The target is the rod shape-determining protein MreB from Alteromonadales.

Target sequence: MLKWIQKKFAPVLYVQIWEDKLKVTDIKTKQTYEDVPLLALQSTKSGKKVIAAIGKEANELTSPDIQVINPFSHPRLLFSDFHVGEKILQHAFSTFYKGKFLKLTPKTVIHPMEKTEGGLL

Starting binder: DLELDRFVDASKEFIRKNGKTREEQYKYVRGTIEGIKRIIRERGLDPNDKEYRKKFLYYYIKLILFMISN

This is the structural model for those sequences.
């Protein structure tokens, strides 16, 4: 029963990934998230790290306490920053559920793009 | 790529049965990619070739999205 509801009403998100850009499009509504795949981690006094910014706002933070990470820029780095990639994708997807009463698991289509000059994805 | 999507689906099933923590799930995904790289090297091919890197990124993102949903 839930499979019918899930299939009919779940959003379909088209995910395009460049080295320096993440674009997520709901193909039904054409709503789009587009930003740089950056996450800024700020070290606290206790040594715990917290997320200070995601996206282009992460580039605006300059402090010795802050580390800015792009988990998609190099495949080898992905493995050391797996949680960062998760947080960036969760953030992008959350923008499609604002004001929604029912959150359905989206169907996703992933397209690593070759257009970025680095071409290393 | 039908073969890559089959592999993604098999990995999802493995994680459903065996991945009790998010850390175990991440170790599985990382270990799978490294295992595939080793096989590519054994065949005399370059695992850093951009077409393989695209497939690794596809696999990685698909599994992250699965883990977020579950």
């Amino acid at each position: 029963m839930l499979k019918w509801i899930q299939k009919k009403f779940a959003p379909v998100l088209y995910v395009q990934i460049w080295e320096d850009k993440l674009k997520v499009t709901d193909i039904k509504t054409k709503q789009t998230y587009e930003d740089v795949p950056l996450l800024a981690l700020q070290s606290t006094k206790s040594g715990k790290k917290v997320i200070a910014a995601i996206g282009k706002e992460a580039n605006e933070l300059t402090s010795p306490d802050i580390q800015v990470i792009n988990p998609f820029s190099h495949p080898r780095l992905l493995f050391s920053d797996f949680h960062v990639g998760e947080k960036i994708l969760q953030h992008a997807f959350s923008t499609f559920y604002k004001g929604k009463f029912l959150k359905l698991t989206p169907k996703t289509v992933i397209h690593p793009m070759e257009k970025t000059e680095g071409g290393l994805l | 790529d039908l073969e890559l999507d089959r592999f993604v689906d098999a990995s999802k099933e493995f994680i459903r049965k065996n991945g009790k923590t998010r850390e175990e799930q991440y170790k599985y995904v990382r270990g799978t990619i490294e295992g595939i790289k080793r096989i590519i090297r054994e065949r005399g091919l370059d695992p850093n070739d951009k077409e393989y890197r695209k497939k690794f990124l596809y696999y990685y993102i698909k599994l992250i999205l699965f883990m977020i949903s579950n």

All structures and binding outcomes here are model predictions, and experiments might show something different.

What does Ile61→Lys do in the binder's third helix? The starting design, which is the first parent, cannot be placed reliably on the target, so Ile61 has no known partners. The variant is expected to bind about as well as the parent. Its placement is equally uncertain, and the parent stays.

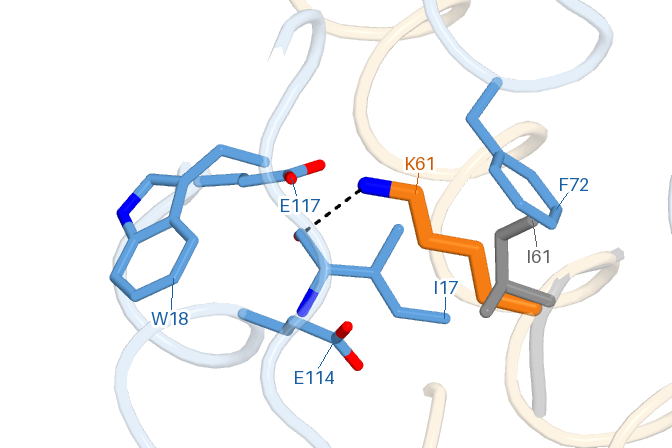
Ile61→Lys near target Ile17, Phe72 and Glu114, with the old binder laid onto the new pose, the old side chain gray, the new one orange and target residues blue. Here and below, any dashes link polar atoms that lie close in one sampled model; a bond that most other predictions lack is treated as absent in the text.

What about Ile68→Leu/Ser69→Gln, at the end of that helix? Neither original residue has a dependable contact. Predicted binding is essentially unchanged. Leu68 lies against target Glu86 and Gln90, and Gln69 against target Thr105, but these contacts appear to add little, and the mutations are not kept.

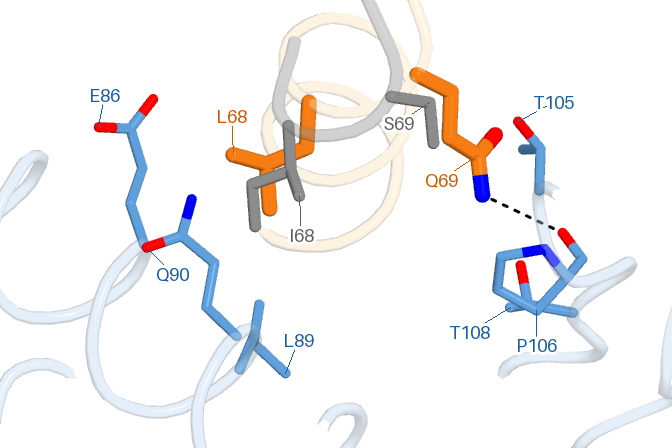
Ile68→Leu/Ser69→Gln with target Glu86, Gln90 and Thr105.

How does Glu23→Asp/Ile64→Gly compare? These positions, in the second and third helices, also lack known partners. This variant is expected to be a weaker binder. It has no reliable placement either, so contacts cannot explain the result, although glycine tends to destabilize a helix.

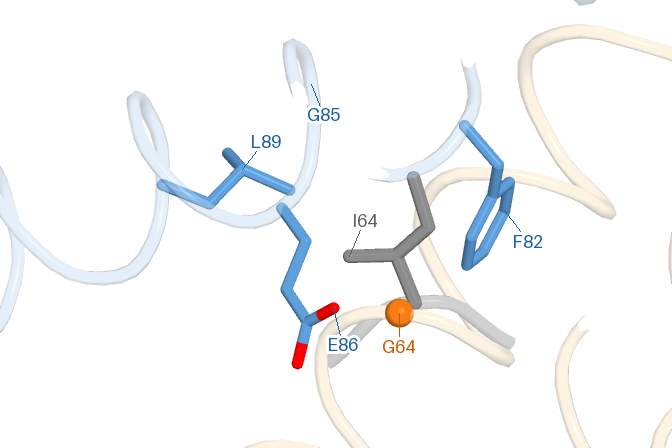
Ile64→Gly near target Phe82, Gly85, Glu86 and Leu89.

What follows from Tyr60→Trp/Leu65→Ile? Both residues sit in the third helix, with no established contacts. The variant is expected to be a much stronger binder and becomes the parent. Trp60 nestles among target Pro71, Phe72, Leu77, Asp81 and Phe82, while Ile65 meets target Phe93, Thr108 and Ile110. A broad ring and a branched side chain plausibly anchor the helix on two largely hydrophobic patches, though this variant cannot divide the credit.

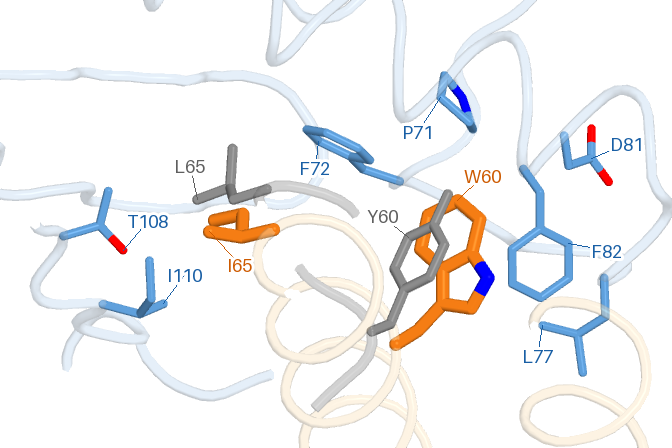
Tyr60→Trp/Leu65→Ile with target Phe72, Phe82, Thr108 and Ile110.

How does the new parent respond to Glu23→Arg/Tyr58→Trp/Ile64→Met? Glu23 rests on target Phe79, Tyr58 on Pro112, and Ile64 on Phe82, Glu86 and Leu89. The prediction is a weaker binder, so the parent stands. The binder moves: Arg23 only grazes Phe79, Trp58 adds target Ile17, and Met64 trades Phe82 for target Gly85. The longer side chains may disturb the fit, but none can be singled out.

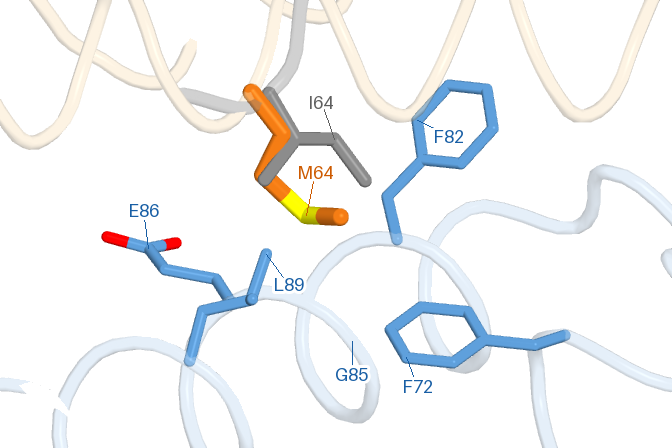
Ile64→Met with target Phe82, Gly85, Glu86 and Leu89.

What is the effect of Leu57→Phe/Ile68→Leu? Leu57 touches target Phe72 and Leu121, and Ile68 touches target Glu86, Leu89 and Gln90. A much weaker binder is expected. Phe57 adds target Ile17 and Pro112, and Leu68 adds Phe93, yet binder Arg30 loses target Leu77 and Trp60 loses Asp81. Extra contacts in one place may come at the cost of seating elsewhere.

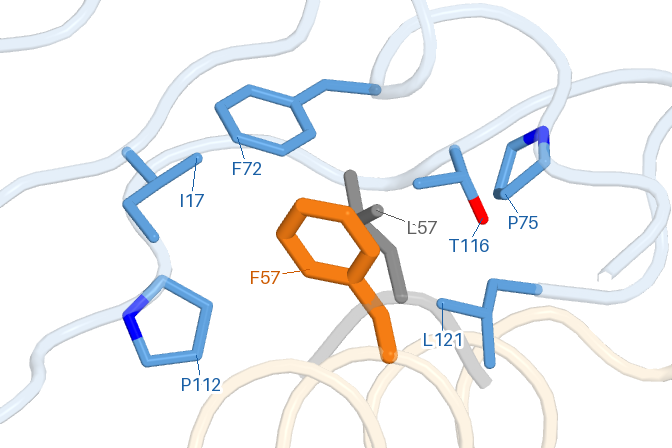
Leu57→Phe with target Ile17, Phe72, Pro112 and Leu121.

What happens with Tyr26→Leu alone? From the second helix, Tyr26 lies against target Phe79, Phe82 and His83, and both touches and hydrogen-bonds to Glu86. The variant is expected to be a far weaker binder. It can no longer be placed reliably, suggesting that leucine cannot replace a flat ring on this aromatic patch.

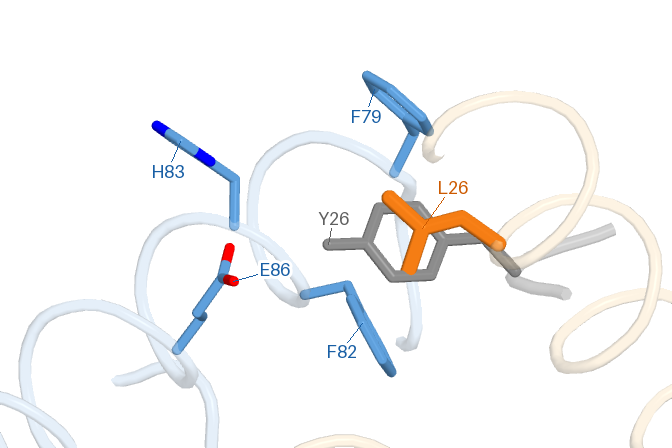
Tyr26→Leu near target Phe79, Phe82, His83 and Glu86.

And Tyr26→Phe/Lys55→Ala/Leu57→Met? Tyr26 covers that same patch, Lys55 brushes target Leu121, and Leu57 contacts target Phe72 and Leu121. The model points to a much weaker binder. Phe26 slides toward target Leu77 and Leu78, leaving His83 and Glu86. Ala55 makes no lasting contact, and Met57 reaches only target Leu120. Losing either the hydrogen bond or the Phe72 contact could contribute.

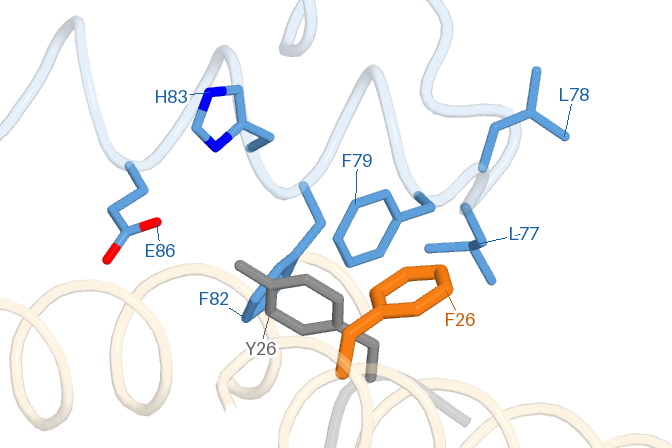
Tyr26→Phe with target Leu77, Leu78, Phe79 and Phe82.

Where does Lys55→Leu/Leu57→Tyr/Ser69→Asn lead? Lys55 and Ser69 only skim target Leu121 and Thr105, respectively, while Leu57 sits on Phe72 and Leu121. This one is expected to be a weaker binder. Leu55 stays clear of the target, and Asn69 rests on Thr105. Tyr57 hydrogen-bonds to the Phe72 backbone and meets target Pro75, Pro112 and Leu120, which may not make up for leucine's nonpolar fit.

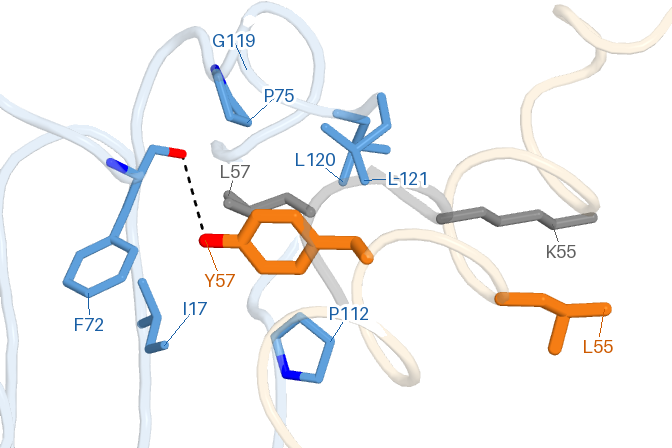
Lys55→Leu/Leu57→Tyr with target Phe72, Pro75, Pro112 and Leu120.

How does Glu23→Tyr/Tyr26→Trp/Lys27→Asp play out in the second helix? All three original residues meet target Phe79, Lys27 only lightly, and Tyr26 also bonds to target Glu86. The result is expected to be a weaker binder. Trp26 covers tyrosine's patch without the hydrogen bond, while Tyr23 and Asp27 disengage. Binder Arg22 and Arg30 lose contacts too, so this helix probably sits less well.

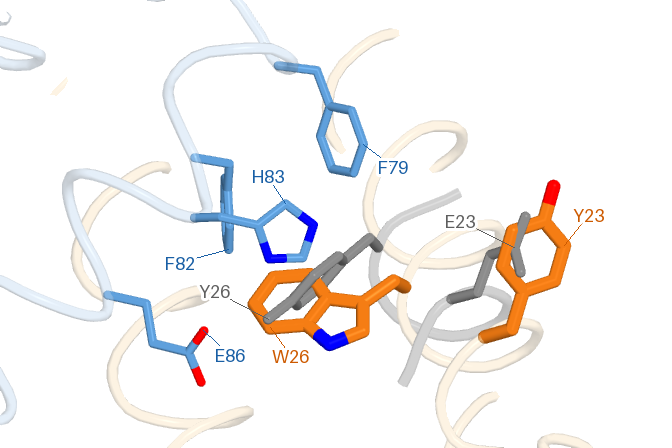
Glu23→Tyr/Tyr26→Trp near target Phe79, Phe82, His83 and Glu86, with the old binder laid onto the new pose.

What comes of Arg22→Glu/Tyr26→Phe/Ser69→Pro? Arg22 forms a salt bridge with target Glu86, Tyr26 hydrogen-bonds to it, and Ser69 brushes target Thr105. The variant is expected to be neither a stronger nor a weaker binder, and is not kept. Glu22 lets go, Phe26 retains target Phe82 and His83, and Pro69 skims Glu86 and Gln90. The binder settles differently, bringing its Ile33 onto target Phe79 and Phe82, which may offset the lost polar bonds.

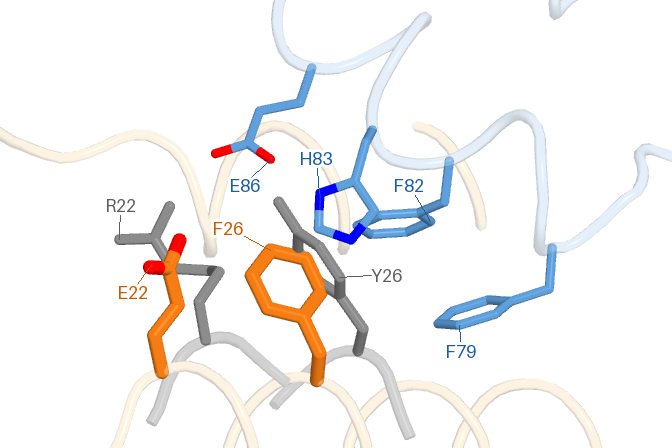
Arg22→Glu/Tyr26→Phe near target Phe82, His83 and Glu86, with the old binder laid onto the new pose.

What does Arg30→Thr do by itself? Arg30, in the second helix, lies across target Leu77 and Phe82. Expect a much weaker binder. Thr30 hydrogen-bonds to the Leu77 backbone but gives up the packing, and binder Arg22 no longer leans on target Glu86. Arginine's long hydrocarbon stem probably suits this surface better, and threonine is also less favorable in a helix.

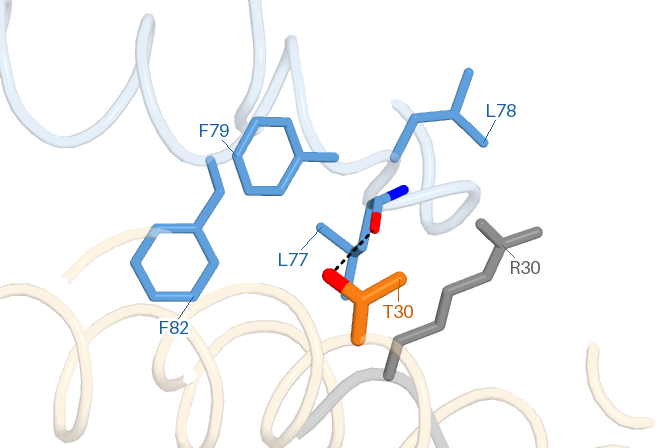
Arg30→Thr with target Leu77 and Phe82.

What if Trp60→Tyr is the only change? Trp60 spans target Pro71, Phe72, Leu77, Asp81 and Phe82. The variant is predicted to be a much weaker binder. Tyr60 keeps only the two phenylalanines from that set and picks up target Phe79, which binder Glu23 and Tyr26 lose. The smaller ring seems to fill the site poorly, implying that tryptophan supplies much of the earlier gain.

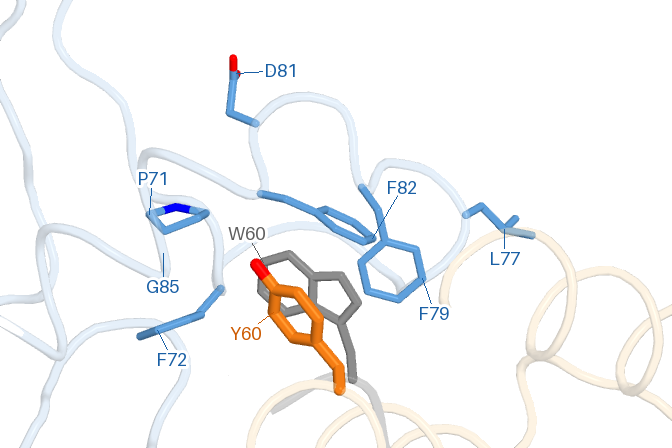
Trp60→Tyr with target Phe72, Phe79 and Phe82.

How does Lys54→Arg/Phe56→Gln/Ile68→Asn fare? Lys54 touches target Leu120 and Leu121, Phe56 has no regular partner, and Ile68 meets target Glu86, Leu89 and Gln90. It is expected to be a far weaker binder. Arg54 forms a salt bridge with target Glu114, Gln56 grazes Leu77, and Asn68 hydrogen-bonds to Glu86 and Gln90 but leaves Leu89. Polar bonds, which compete with water, may not repay the lost hydrophobic packing.

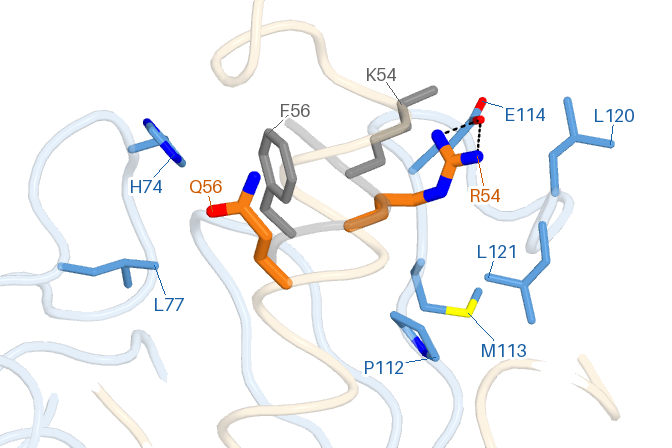
Lys54→Arg/Phe56→Gln with target Leu77, Glu114, Leu120 and Leu121.

What about Arg53→Gln/Trp60→Phe/Ile61→Thr? Arg53 skims target His74 and Leu121, Trp60 fills its site between target Phe72 and Phe82, and Ile61 touches target Ile17 and Phe72. Here the expectation is a much weaker binder. The binder is displaced, with Gln53 brushing target Pro75, Phe60 meeting Leu78, Phe79 and Phe82, and Thr61 meeting Ile17 and Ile110. Positions 60 and 61 both lose Phe72, a likely cost.

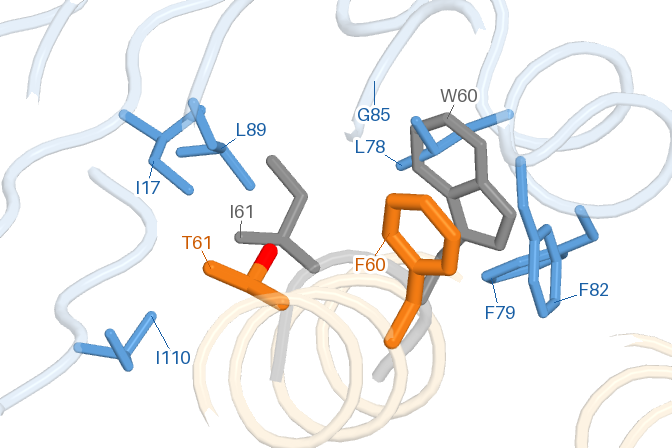
Trp60→Phe/Ile61→Thr with target Ile17, Leu78, Phe79, Phe82 and Ile110.

What does Trp60→Phe do on its own? Tryptophan reaches target Pro71 and Leu77 as well as Phe72, Asp81 and Phe82. The variant is expected to be a weaker binder. Phe60 holds the latter group but misses Pro71 and Leu77, again suggesting that the site favors the larger ring. The drop is smaller than with tyrosine, whose hydroxyl may be awkward to accommodate.

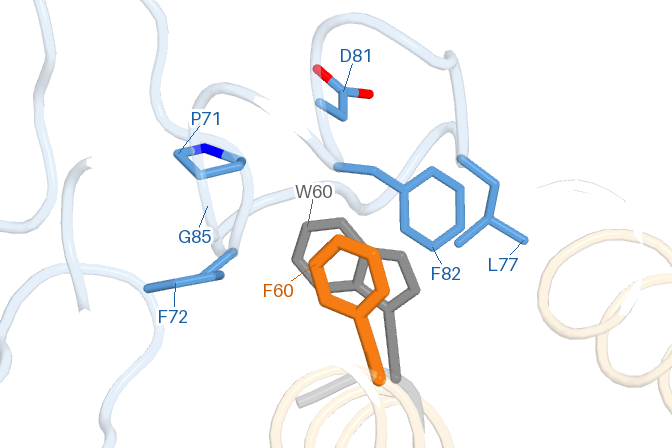
Trp60→Phe with target Pro71, Phe72, Leu77, Asp81 and Phe82.

How does Ser69→Phe compare? Near the binder's C-terminus, Ser69 makes only glancing contact with target Thr105. This variant is expected to be a stronger binder, and it takes over as parent. Phe69 lies against target Phe93, Thr105 and Pro106, probably burying nonpolar surface that serine leaves open. Contacts also change elsewhere: binder Ile33 gains target Phe79 and Phe82, while Arg30 loses Leu77.

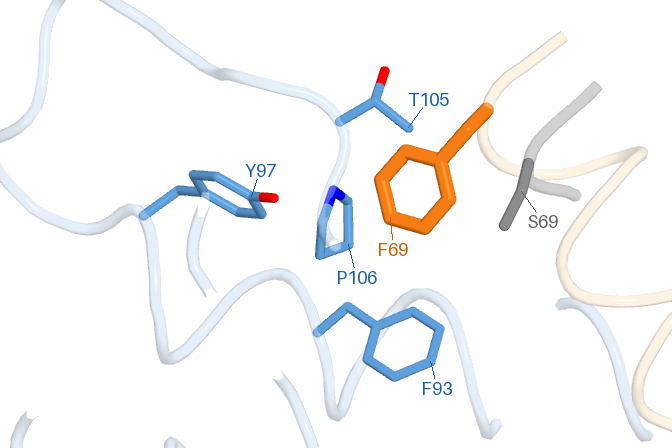
Ser69→Phe with target Phe93, Tyr97, Thr105 and Pro106.

What follows from Phe56→Leu/Trp60→Tyr/Phe69→Ser? In this parent, Phe56 touches target Leu77; Trp60 touches Phe72, Leu77, Asp81 and Phe82; and Phe69 touches Phe93, Thr105 and Pro106. A much weaker binder is predicted. Leu56 disengages, Ser69 loses Phe93, and Tyr60 moves to target Pro71, Phe79 and Gly85, hydrogen-bonding to the glycine backbone. The loss agrees with the single mutations at 60 and 69, leaving the share of Leu56 unknown.

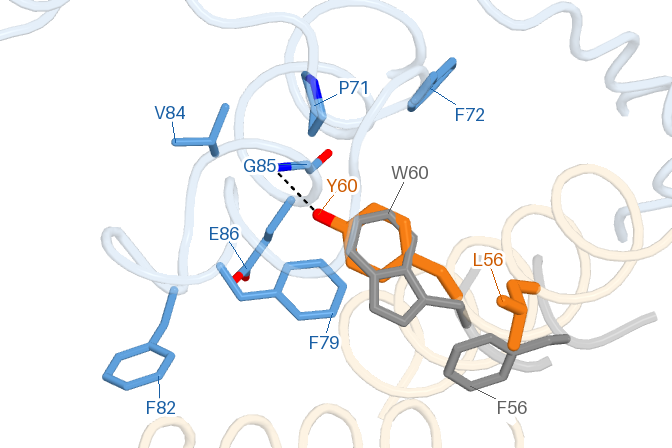
Phe56→Leu/Trp60→Tyr with target Pro71, Phe79 and Gly85.

And Ile40→Leu/Lys54→Arg/Ile61→Val? Ile40, in the second helix, makes no lasting target contact. Lys54 rests on target Pro112 and pairs with Glu114, while Ile61 meets target Ile17, Phe72, Leu89 and Ile110. The variant is expected to be a stronger binder and is kept. Leu40 remains off the interface, Arg54 retains Pro112 without the salt bridge, and Val61 keeps only Ile17 and Phe72. Binder Trp60 regains target Pro71, perhaps because the helix seats better, but the contacts do not clearly explain the gain.

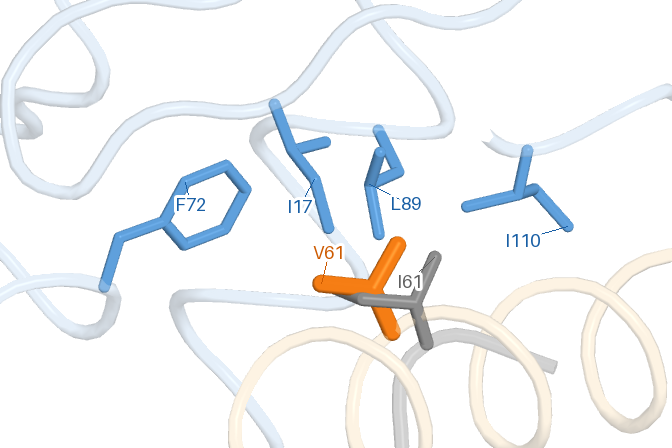
Ile61→Val with target Ile17, Phe72, Leu89 and Ile110.

That variant is the best overall, carrying Ile40→Leu/Lys54→Arg/Tyr60→Trp/Ile61→Val/Leu65→Ile/Ser69→Phe. It has a confidently modelled interface and is expected to be a much stronger binder than the starting design.

Final binder: DLELDRFVDASKEFIRKNGKTREEQYKYVRGTIEGIKRILRERGLDPNDKEYRRKFLYYWVKLIIFMIFN

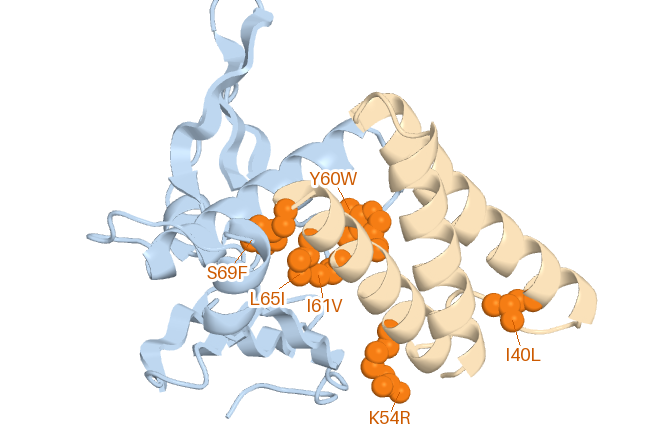
The final complex, with the target pale blue, the binder pale orange and side chains that differ from the start as orange spheres.

For this target, the predictions favor a largely hydrophobic face on the binder's third helix. Tryptophan at 60, between target Phe72 and Phe82, and phenylalanine at 69, against target Phe93 and Pro106, have the clearest support. Aliphatic residues complete the face: Leu57 and Val61 on target Phe72, Ile64 and Ile68 on Leu89, and Ile65 on Phe93 and Ile110. Binder Tyr58 covers target Ile110 and Pro112.

On the second helix, the predictions favor an aromatic ring at 26 against target Phe82 and His83, and arginine over threonine at 30. Salt bridges join binder Arg22, Lys50 and Arg53 to target Glu86, Glu117 and Glu19, respectively, though none is tested alone.

The predictions argue against a smaller ring at 60, leucine at 26 and serine at 69. Less certainly, since the mutations come in groups, they disfavor rings at 57 and polar replacements on the hydrophobic face, even when these add hydrogen bonds.